The starting design was a 116-residue nanobody set against a DUF5348 domain-containing protein from Bacillales, lying over a largely hydrophobic patch of strands and the loops beside them.

Target: MTIYQEMIYDDDSDRWIVDFNGRFYGLHCGETFELAIGKTAIPCRIELDSVWYIVLQGIRFNLRKQDTYRIII

Starting nanobody: QVQLQESGGGLVQAGGSLRLSCVASGRALSDLFNVWFRQAPGKERKFVAAIYGDGTNYAESVKGRFTISRDNAKNTVHLQMNSLKPEDTAVYYCHSIDFSEDQDYWGKGTQVTVSS

Folding the sequences together gives this model.
Amino acid sequence: MTIYQEMIYDDDSDRWIVDFNGRFYGLHCGETFELAIGKTAIPCRIELDSVWYIVLQGIRFNLRKQDTYRIII
Amino acid sequence: QVQLQESGGGLVQAGGSLRLSCVASGRALSDLFNVWFRQAPGKERKFVAAIYGDGTNYAESVKGRFTISRDNAKNTVHLQMNSLKPEDTAVYYCHSIDFSEDQDYWGKGTQVTVSS
């Protein structure tokens, strides 16, 4: 059974967080997970330089702070 | 709704070259994350190369031999394959990922056969 979590940006902590029924988990640089897009789950790693981004198929994708992303972690 | 069509496959001798094309309709490929995969008979699909924005990446087995590129005017992504080897024999698939629409798309594939 595949369980998707939603990843959202938290301005106060400057971290992307996952909400586990009110218990928030802040993602760290270097953490890996799968990004769910359409019907495909794609391995990626989250990083930070001047902005938060993921490395997806070896290519940088800058995360958009207003977006919610579905992940498998 | 995006449709992807691959072309340029065929039979080639080892050491030869082929240029694959993936033409899209319905959405500009410049806005999408585009990937080439390949699948040999009885094996899993394997990553070959990707392009998104100004970024490119390659599987180690093809680095230096294959080049991915995008022609925005023709809404086409290309895979230039040089110094082909028999182990490059596979069906090559074009895959596009649309983050804004939470959608992904696959082409039907094009056969590449490299004889020794």
């Amino acid at each position: 059974m595949t369980i998707y979590q939603e990843m959202i940006y938290d301005d106060d902590s400057d971290r992307w967080i996952v909400d586990f029924n009110g218990r928030f988990y802040g993602l760290h640089c270097g953490e890996t997970f799968e990004l769910a897009i359409g019907k495909t789950a794609i391995p990626c790693r989250i990083e930070l330089d001047s902005v938060w981004y993921i490395v997806l198929q070896g290519i940088r994708f800058n995360l958009r702070k207003q977006d919610t992303y579905r992940i498998i972690i | 709704q995006v449709q992807l069509q691959e072309s340029g496959g065929g039979l080639v001798q080892a050491g030869g070259s082929l240029r694959l094309s993936c033409v899209a309709s319905g959405r500009a490929l410049s806005d999408l994350f585009n990937v080439w995969f390949r699948q040999a008979p009885g094996k899993e699909r394997k990553f070959v190369a990707a392009i998104y924005g100004d970024g490119t990446n390659y599987a180690e087995s093809v680095k230096g031999r294959f080049t991915i590129s995008r022609d925005n005017a023709k809404n086409t992504v290309h895979l230039q394959m040089n110094s082909l080897k028999p182990e490059d024999t596979a069906v090559y698939y074009c895959h596009s990922i649309d983050f804004s629409e939470d959608q992904d798309y696959w082409g039907k594939g094009t056969q590449v056969t490299v004889s020794s």

Numbering is sequential along each chain. The structures and binding effects described here all came from computation, and none was measured.

The nanobody's CDR3 covered the target's Leu35, Ile37, Ile42, Leu56 and Phe61 with Ile97 and Phe99, and made polar contacts through Asp102 and Asp104. Alongside it, Phe33 of CDR1, framework Phe47, and Tyr52 and Asn57 of CDR2 gathered around the target's stretch from Leu56 to Phe61. Each variant was built on, and compared with, the best design so far, called the reference.

G55D, in CDR2, made the modelled interaction far weaker. Gly55 had only grazed the target's Ile59, and with aspartate the nanobody had no reliable placement. The loop may need glycine's backbone freedom here.

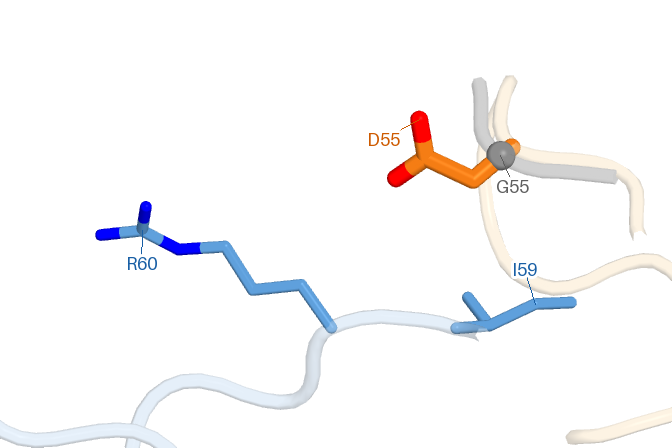
G55D overlaid on the reference pose near target Ile59 and Arg60, with the old side chain gray, the new one orange and target residues blue. Each close-up shows one of several predicted models, with close polar atoms joined by dashes; only those that persist from model to model count as bonds in the text.

D102Y, in CDR3, left predicted affinity about level. Asp102 had hydrogen bonded to the target's Gly38 backbone and formed a salt bridge with Arg70. Tyrosine gave these up, bonded to the backbones of Ala36 and Arg70, and lay against both as well as Ile37 and Tyr69. The trade seems to have been even, and aspartate stayed.

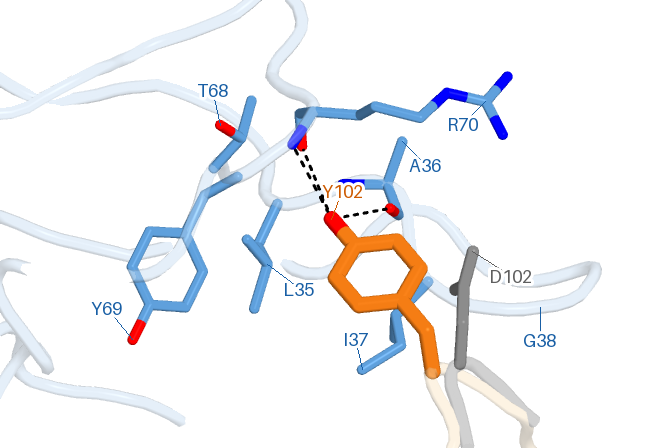
D102Y with target Leu35 to Gly38 and Thr68 to Arg70.

With F33V, in CDR1, predicted affinity fell. The phenylalanine had rested on the target's Leu56, Gln57 and Ile59, whereas valine kept no consistent contact, presumably for lack of reach. A new contact between the nanobody's Ala50 and target Ile59 did not make up the loss.

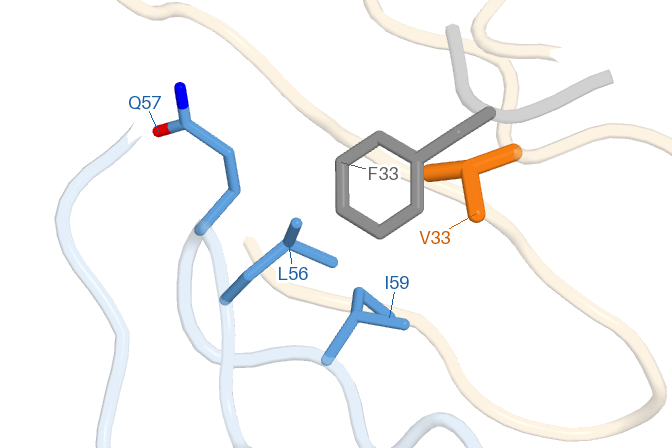
F33V with target Leu56, Gln57 and Ile59.

D104M weakened the modelled interaction sharply. This CDR3 aspartate had hydrogen bonded to the target's Lys39 backbone and to Thr40. Methionine is a poor substitute for a carboxylate in such bonds, and the variant settled into no dependable pose.

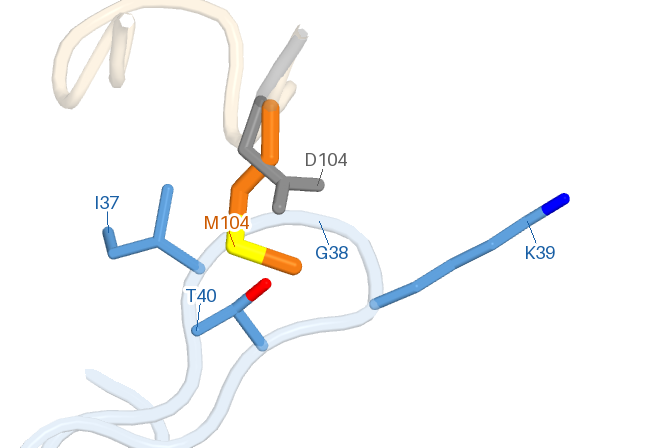
D104M overlaid on the reference pose beside target Ile37 to Thr40.

T56I, in CDR2, raised predicted affinity and became the reference. Threonine and isoleucine both merely brushed the target's Ile59, so the contacts do not account for the gain.

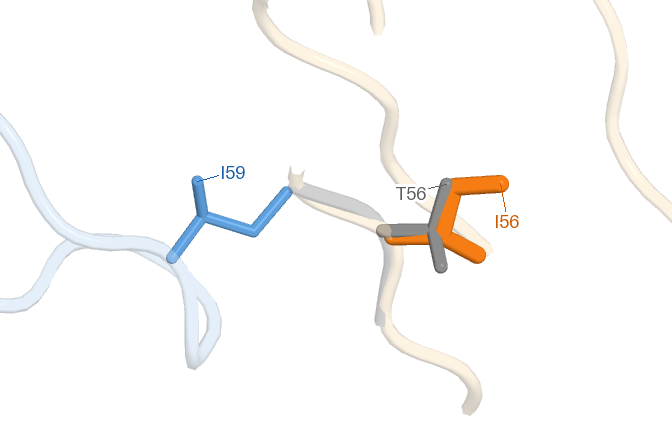
T56I beside target Ile59.

Next door, N57V brought a steep fall in predicted affinity. Asn57 had hydrogen bonded to the backbone of the target's Gln57 while lying against that residue, Gly58 and Ile59. Valine's side chain cannot make such a bond, and the complex could no longer be modelled with confidence.

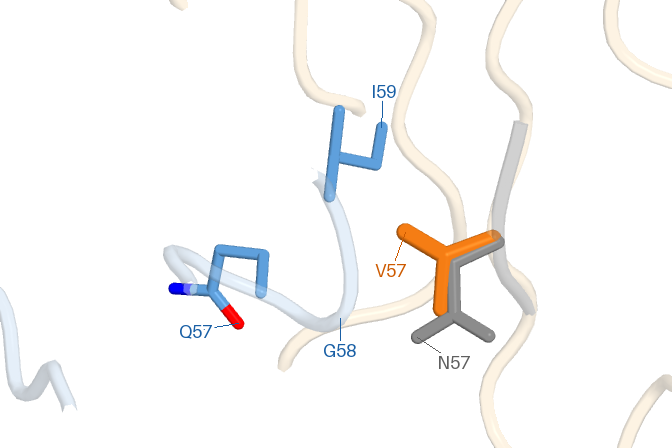
N57V overlaid on the reference pose at target Gln57, Gly58 and Ile59.

N57L also left the modelled interaction far weaker. Leucine is close to asparagine in shape but lacks the amide, and it too gave no trustworthy pose, suggesting that filling the space was not enough.

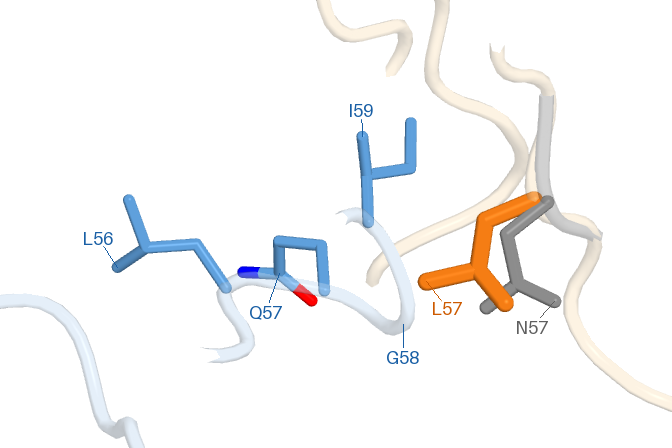
N57L overlaid on the reference pose at target Leu56 to Ile59.

Under N57H, predicted affinity again dropped a long way, and the placement was uncertain. Histidine can hydrogen bond, but its ring is bulkier and holds its nitrogens differently. Together, the three replacements suggest that the target's Gln57 backbone suits an amide of asparagine's particular size and geometry.

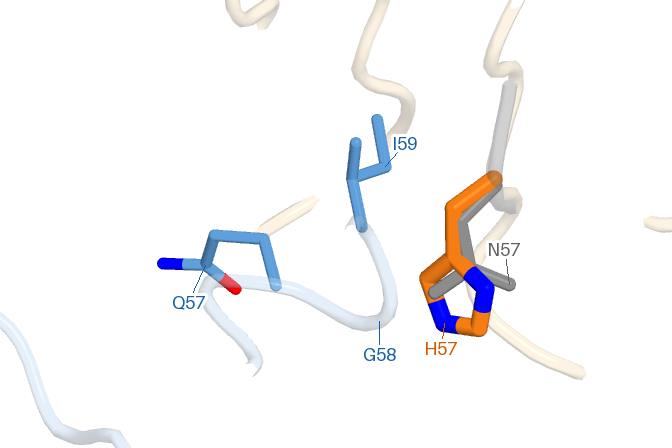
N57H overlaid on the reference pose at target Gln57, Gly58 and Ile59.

H95L, at the base of CDR3, made the modelled interaction much weaker. His95 had leaned on the target's Thr40, and the leucine variant had no convincing pose. That modest contact hardly explains so large a loss, and the histidine may also have supported the loop.

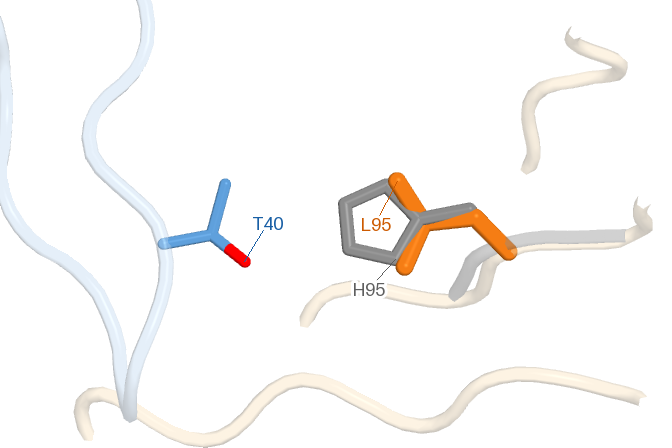
H95L overlaid on the reference pose near target Thr40.

With D102F, the modelled interaction grew stronger, and the change was carried forward. The salt bridge to the target's Arg70 went, but the backbone-to-backbone hydrogen bond with Gly38 survived, and the ring settled against Ile37, Asp67 and Tyr69. Tyrosine had gained packing while losing that bond, so phenylalanine's advantage may lie in having both.

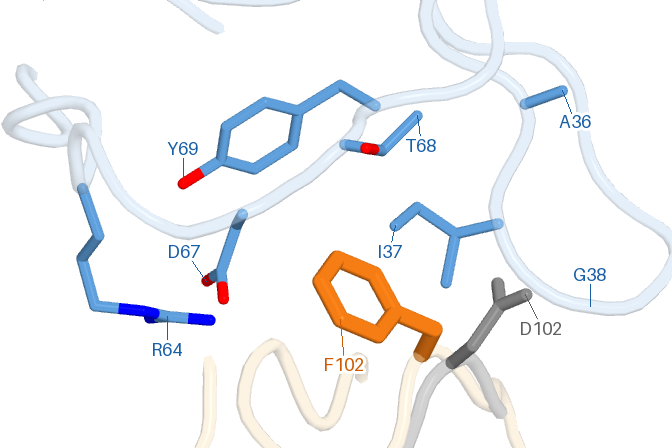
D102F with target Ala36 to Gly38, Arg64 and Asp67 to Tyr69.

F102N lowered predicted affinity. Asparagine kept the backbone bond to the target's Gly38 but none of the ring's packing, and the nanobody's Asn57 also lost touch with target Ile59. This supports the idea that the ring itself contributed, and phenylalanine stayed.

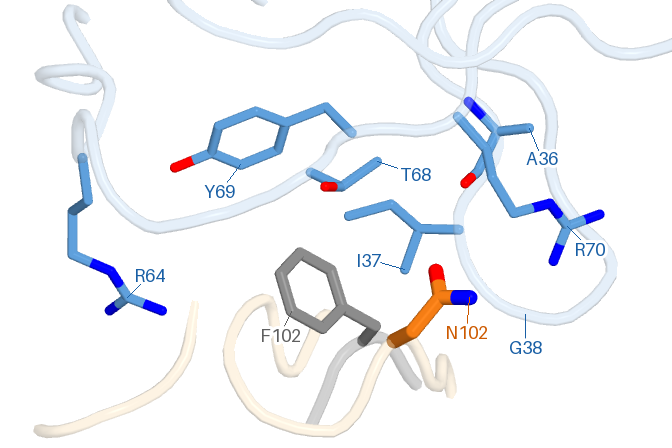
F102N with target Ala36 to Gly38, Arg64 and Thr68 to Arg70.

Q103A, in CDR3, made no real difference to predicted affinity. Glutamine and alanine alike only skimmed the target's Ile37 and Gly38, so the side chain probably mattered little. The reference kept its glutamine.

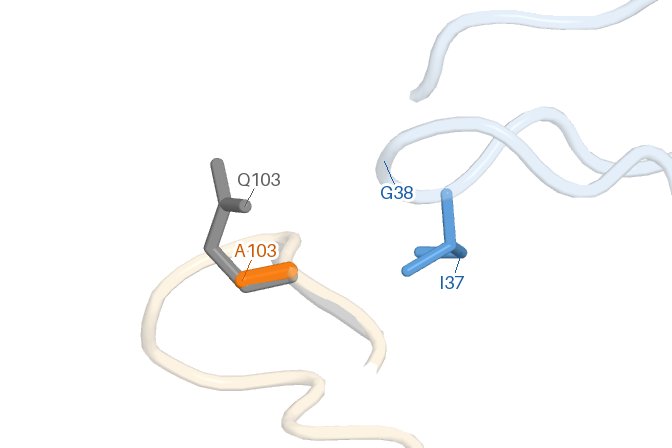
Q103A near target Ile37 and Gly38.

G55P cut predicted affinity severely. In place of glycine's glancing contact with the target's Ile59, there was no credible pose to examine. Proline and aspartate both restrict the backbone more than glycine does, which fits a need for flexibility, or simply for room, in this part of CDR2.

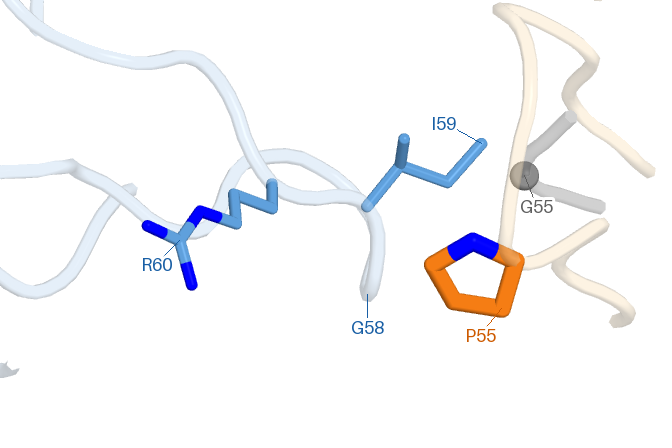
G55P overlaid on the reference pose near target Gly58, Ile59 and Arg60.

After I97V, in CDR3, the modelled interaction was far weaker. Isoleucine had spanned the target's Ile37 and Ile42, while valine, one carbon smaller, reached only Ile37. That carbon probably completed a close hydrophobic fit between the two.

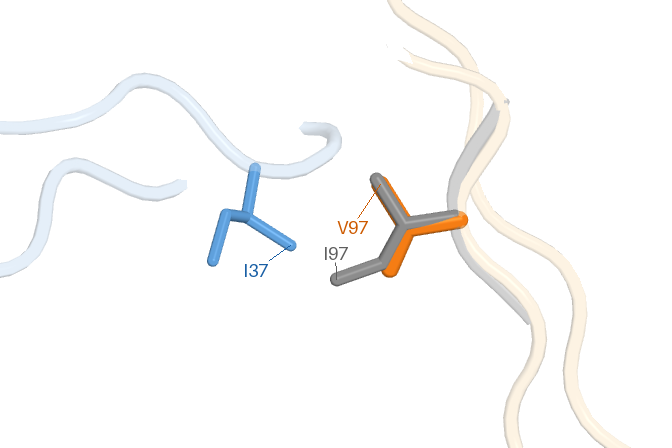
I97V beside target Ile37, with the earlier nanobody overlaid on the variant's pose.

Predicted affinity rose with F99M, which became the reference. Like phenylalanine, methionine lay against the target's Leu35, Ile37 and Phe61 and kept a backbone hydrogen bond to Arg64, but it exchanged Leu56 for Tyr69. Elsewhere, the nanobody's Phe33 moved from target Gln57 to Phe61, and Asn57 lost its packing against Gln57 and Ile59 while keeping its hydrogen bond. The flexible chain may fit this hydrophobic surface better than a rigid ring, though several contacts shifted at once.

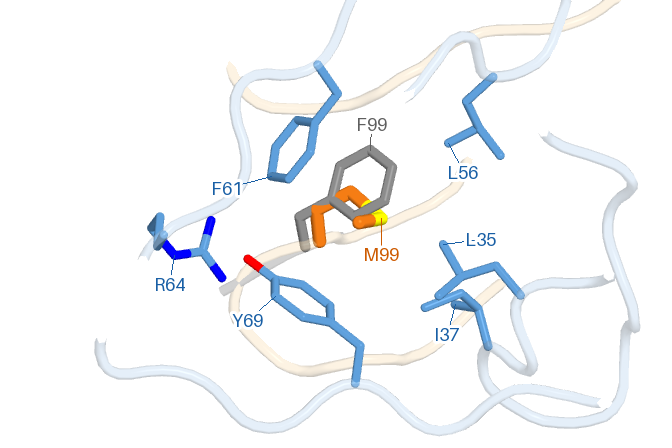
F99M with target Leu35, Ile37, Leu56, Phe61, Arg64 and Tyr69.

D104H left the modelled interaction much weaker. In the reference, Asp104 touched the target's Ile37 besides bonding to the Lys39 backbone and Thr40. Histidine, like methionine, yielded no secure pose, so this loop edge seems to call for a compact hydrogen bond acceptor.

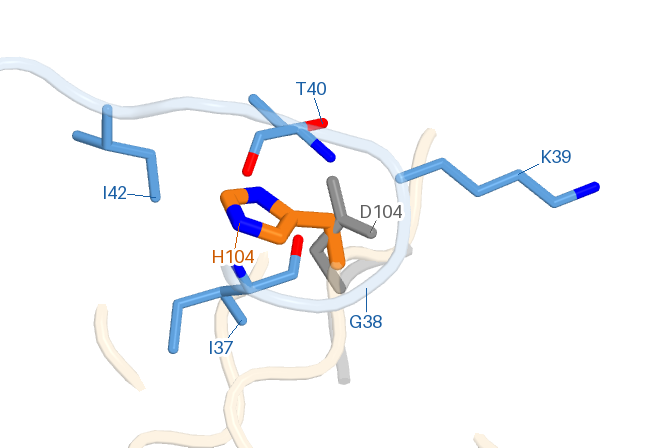
D104H overlaid on the reference pose near target Ile37 to Thr40 and Ile42.

The best design of the run carried T56I+F99M+D102F. Its predicted affinity was far above that of the start, and its interface was modelled with confidence.

Final nanobody: QVQLQESGGGLVQAGGSLRLSCVASGRALSDLFNVWFRQAPGKERKFVAAIYGDGINYAESVKGRFTISRDNAKNTVHLQMNSLKPEDTAVYYCHSIDMSEFQDYWGKGTQVTVSS

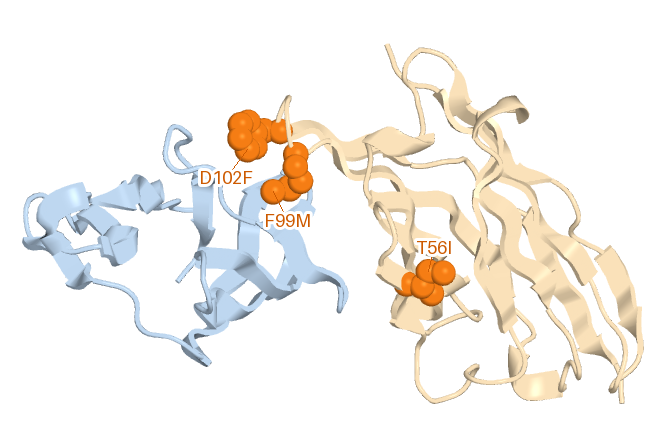
The whole final complex, with the target pale blue, the nanobody pale orange and the side chains that differ from the start as orange spheres.

Against this target, the predictions favor a well-filled hydrophobic center held by a few precise hydrogen bonds. Around the target's Ile37, the nanobody did best with isoleucine at 97 reaching to Ile42, methionine at 99 lying on Leu35, Phe61 and Tyr69, and phenylalanine at 102 adding packing while keeping the backbone bond to Gly38. The salt bridge to Arg70 could be given up. On the other side, position 33 favored a large ring over target Leu56, Ile59 and Phe61, with the nanobody's Tyr52 and Phe47, neither of them varied, close by. Isoleucine was preferred to threonine at 56 for no evident reason, and 103 tolerated alanine.

The polar anchors to keep are the nanobody's Asn57, bonded to the target's Gln57 backbone, and Asp104, bonded to the Lys39 backbone and Thr40, since both hydrophobic and histidine replacements fared badly in the models. The predictions also argue against shrinking Phe33 or Ile97, putting asparagine at 102, or disturbing Gly55 and His95, which mattered far more than their sparse contacts suggested.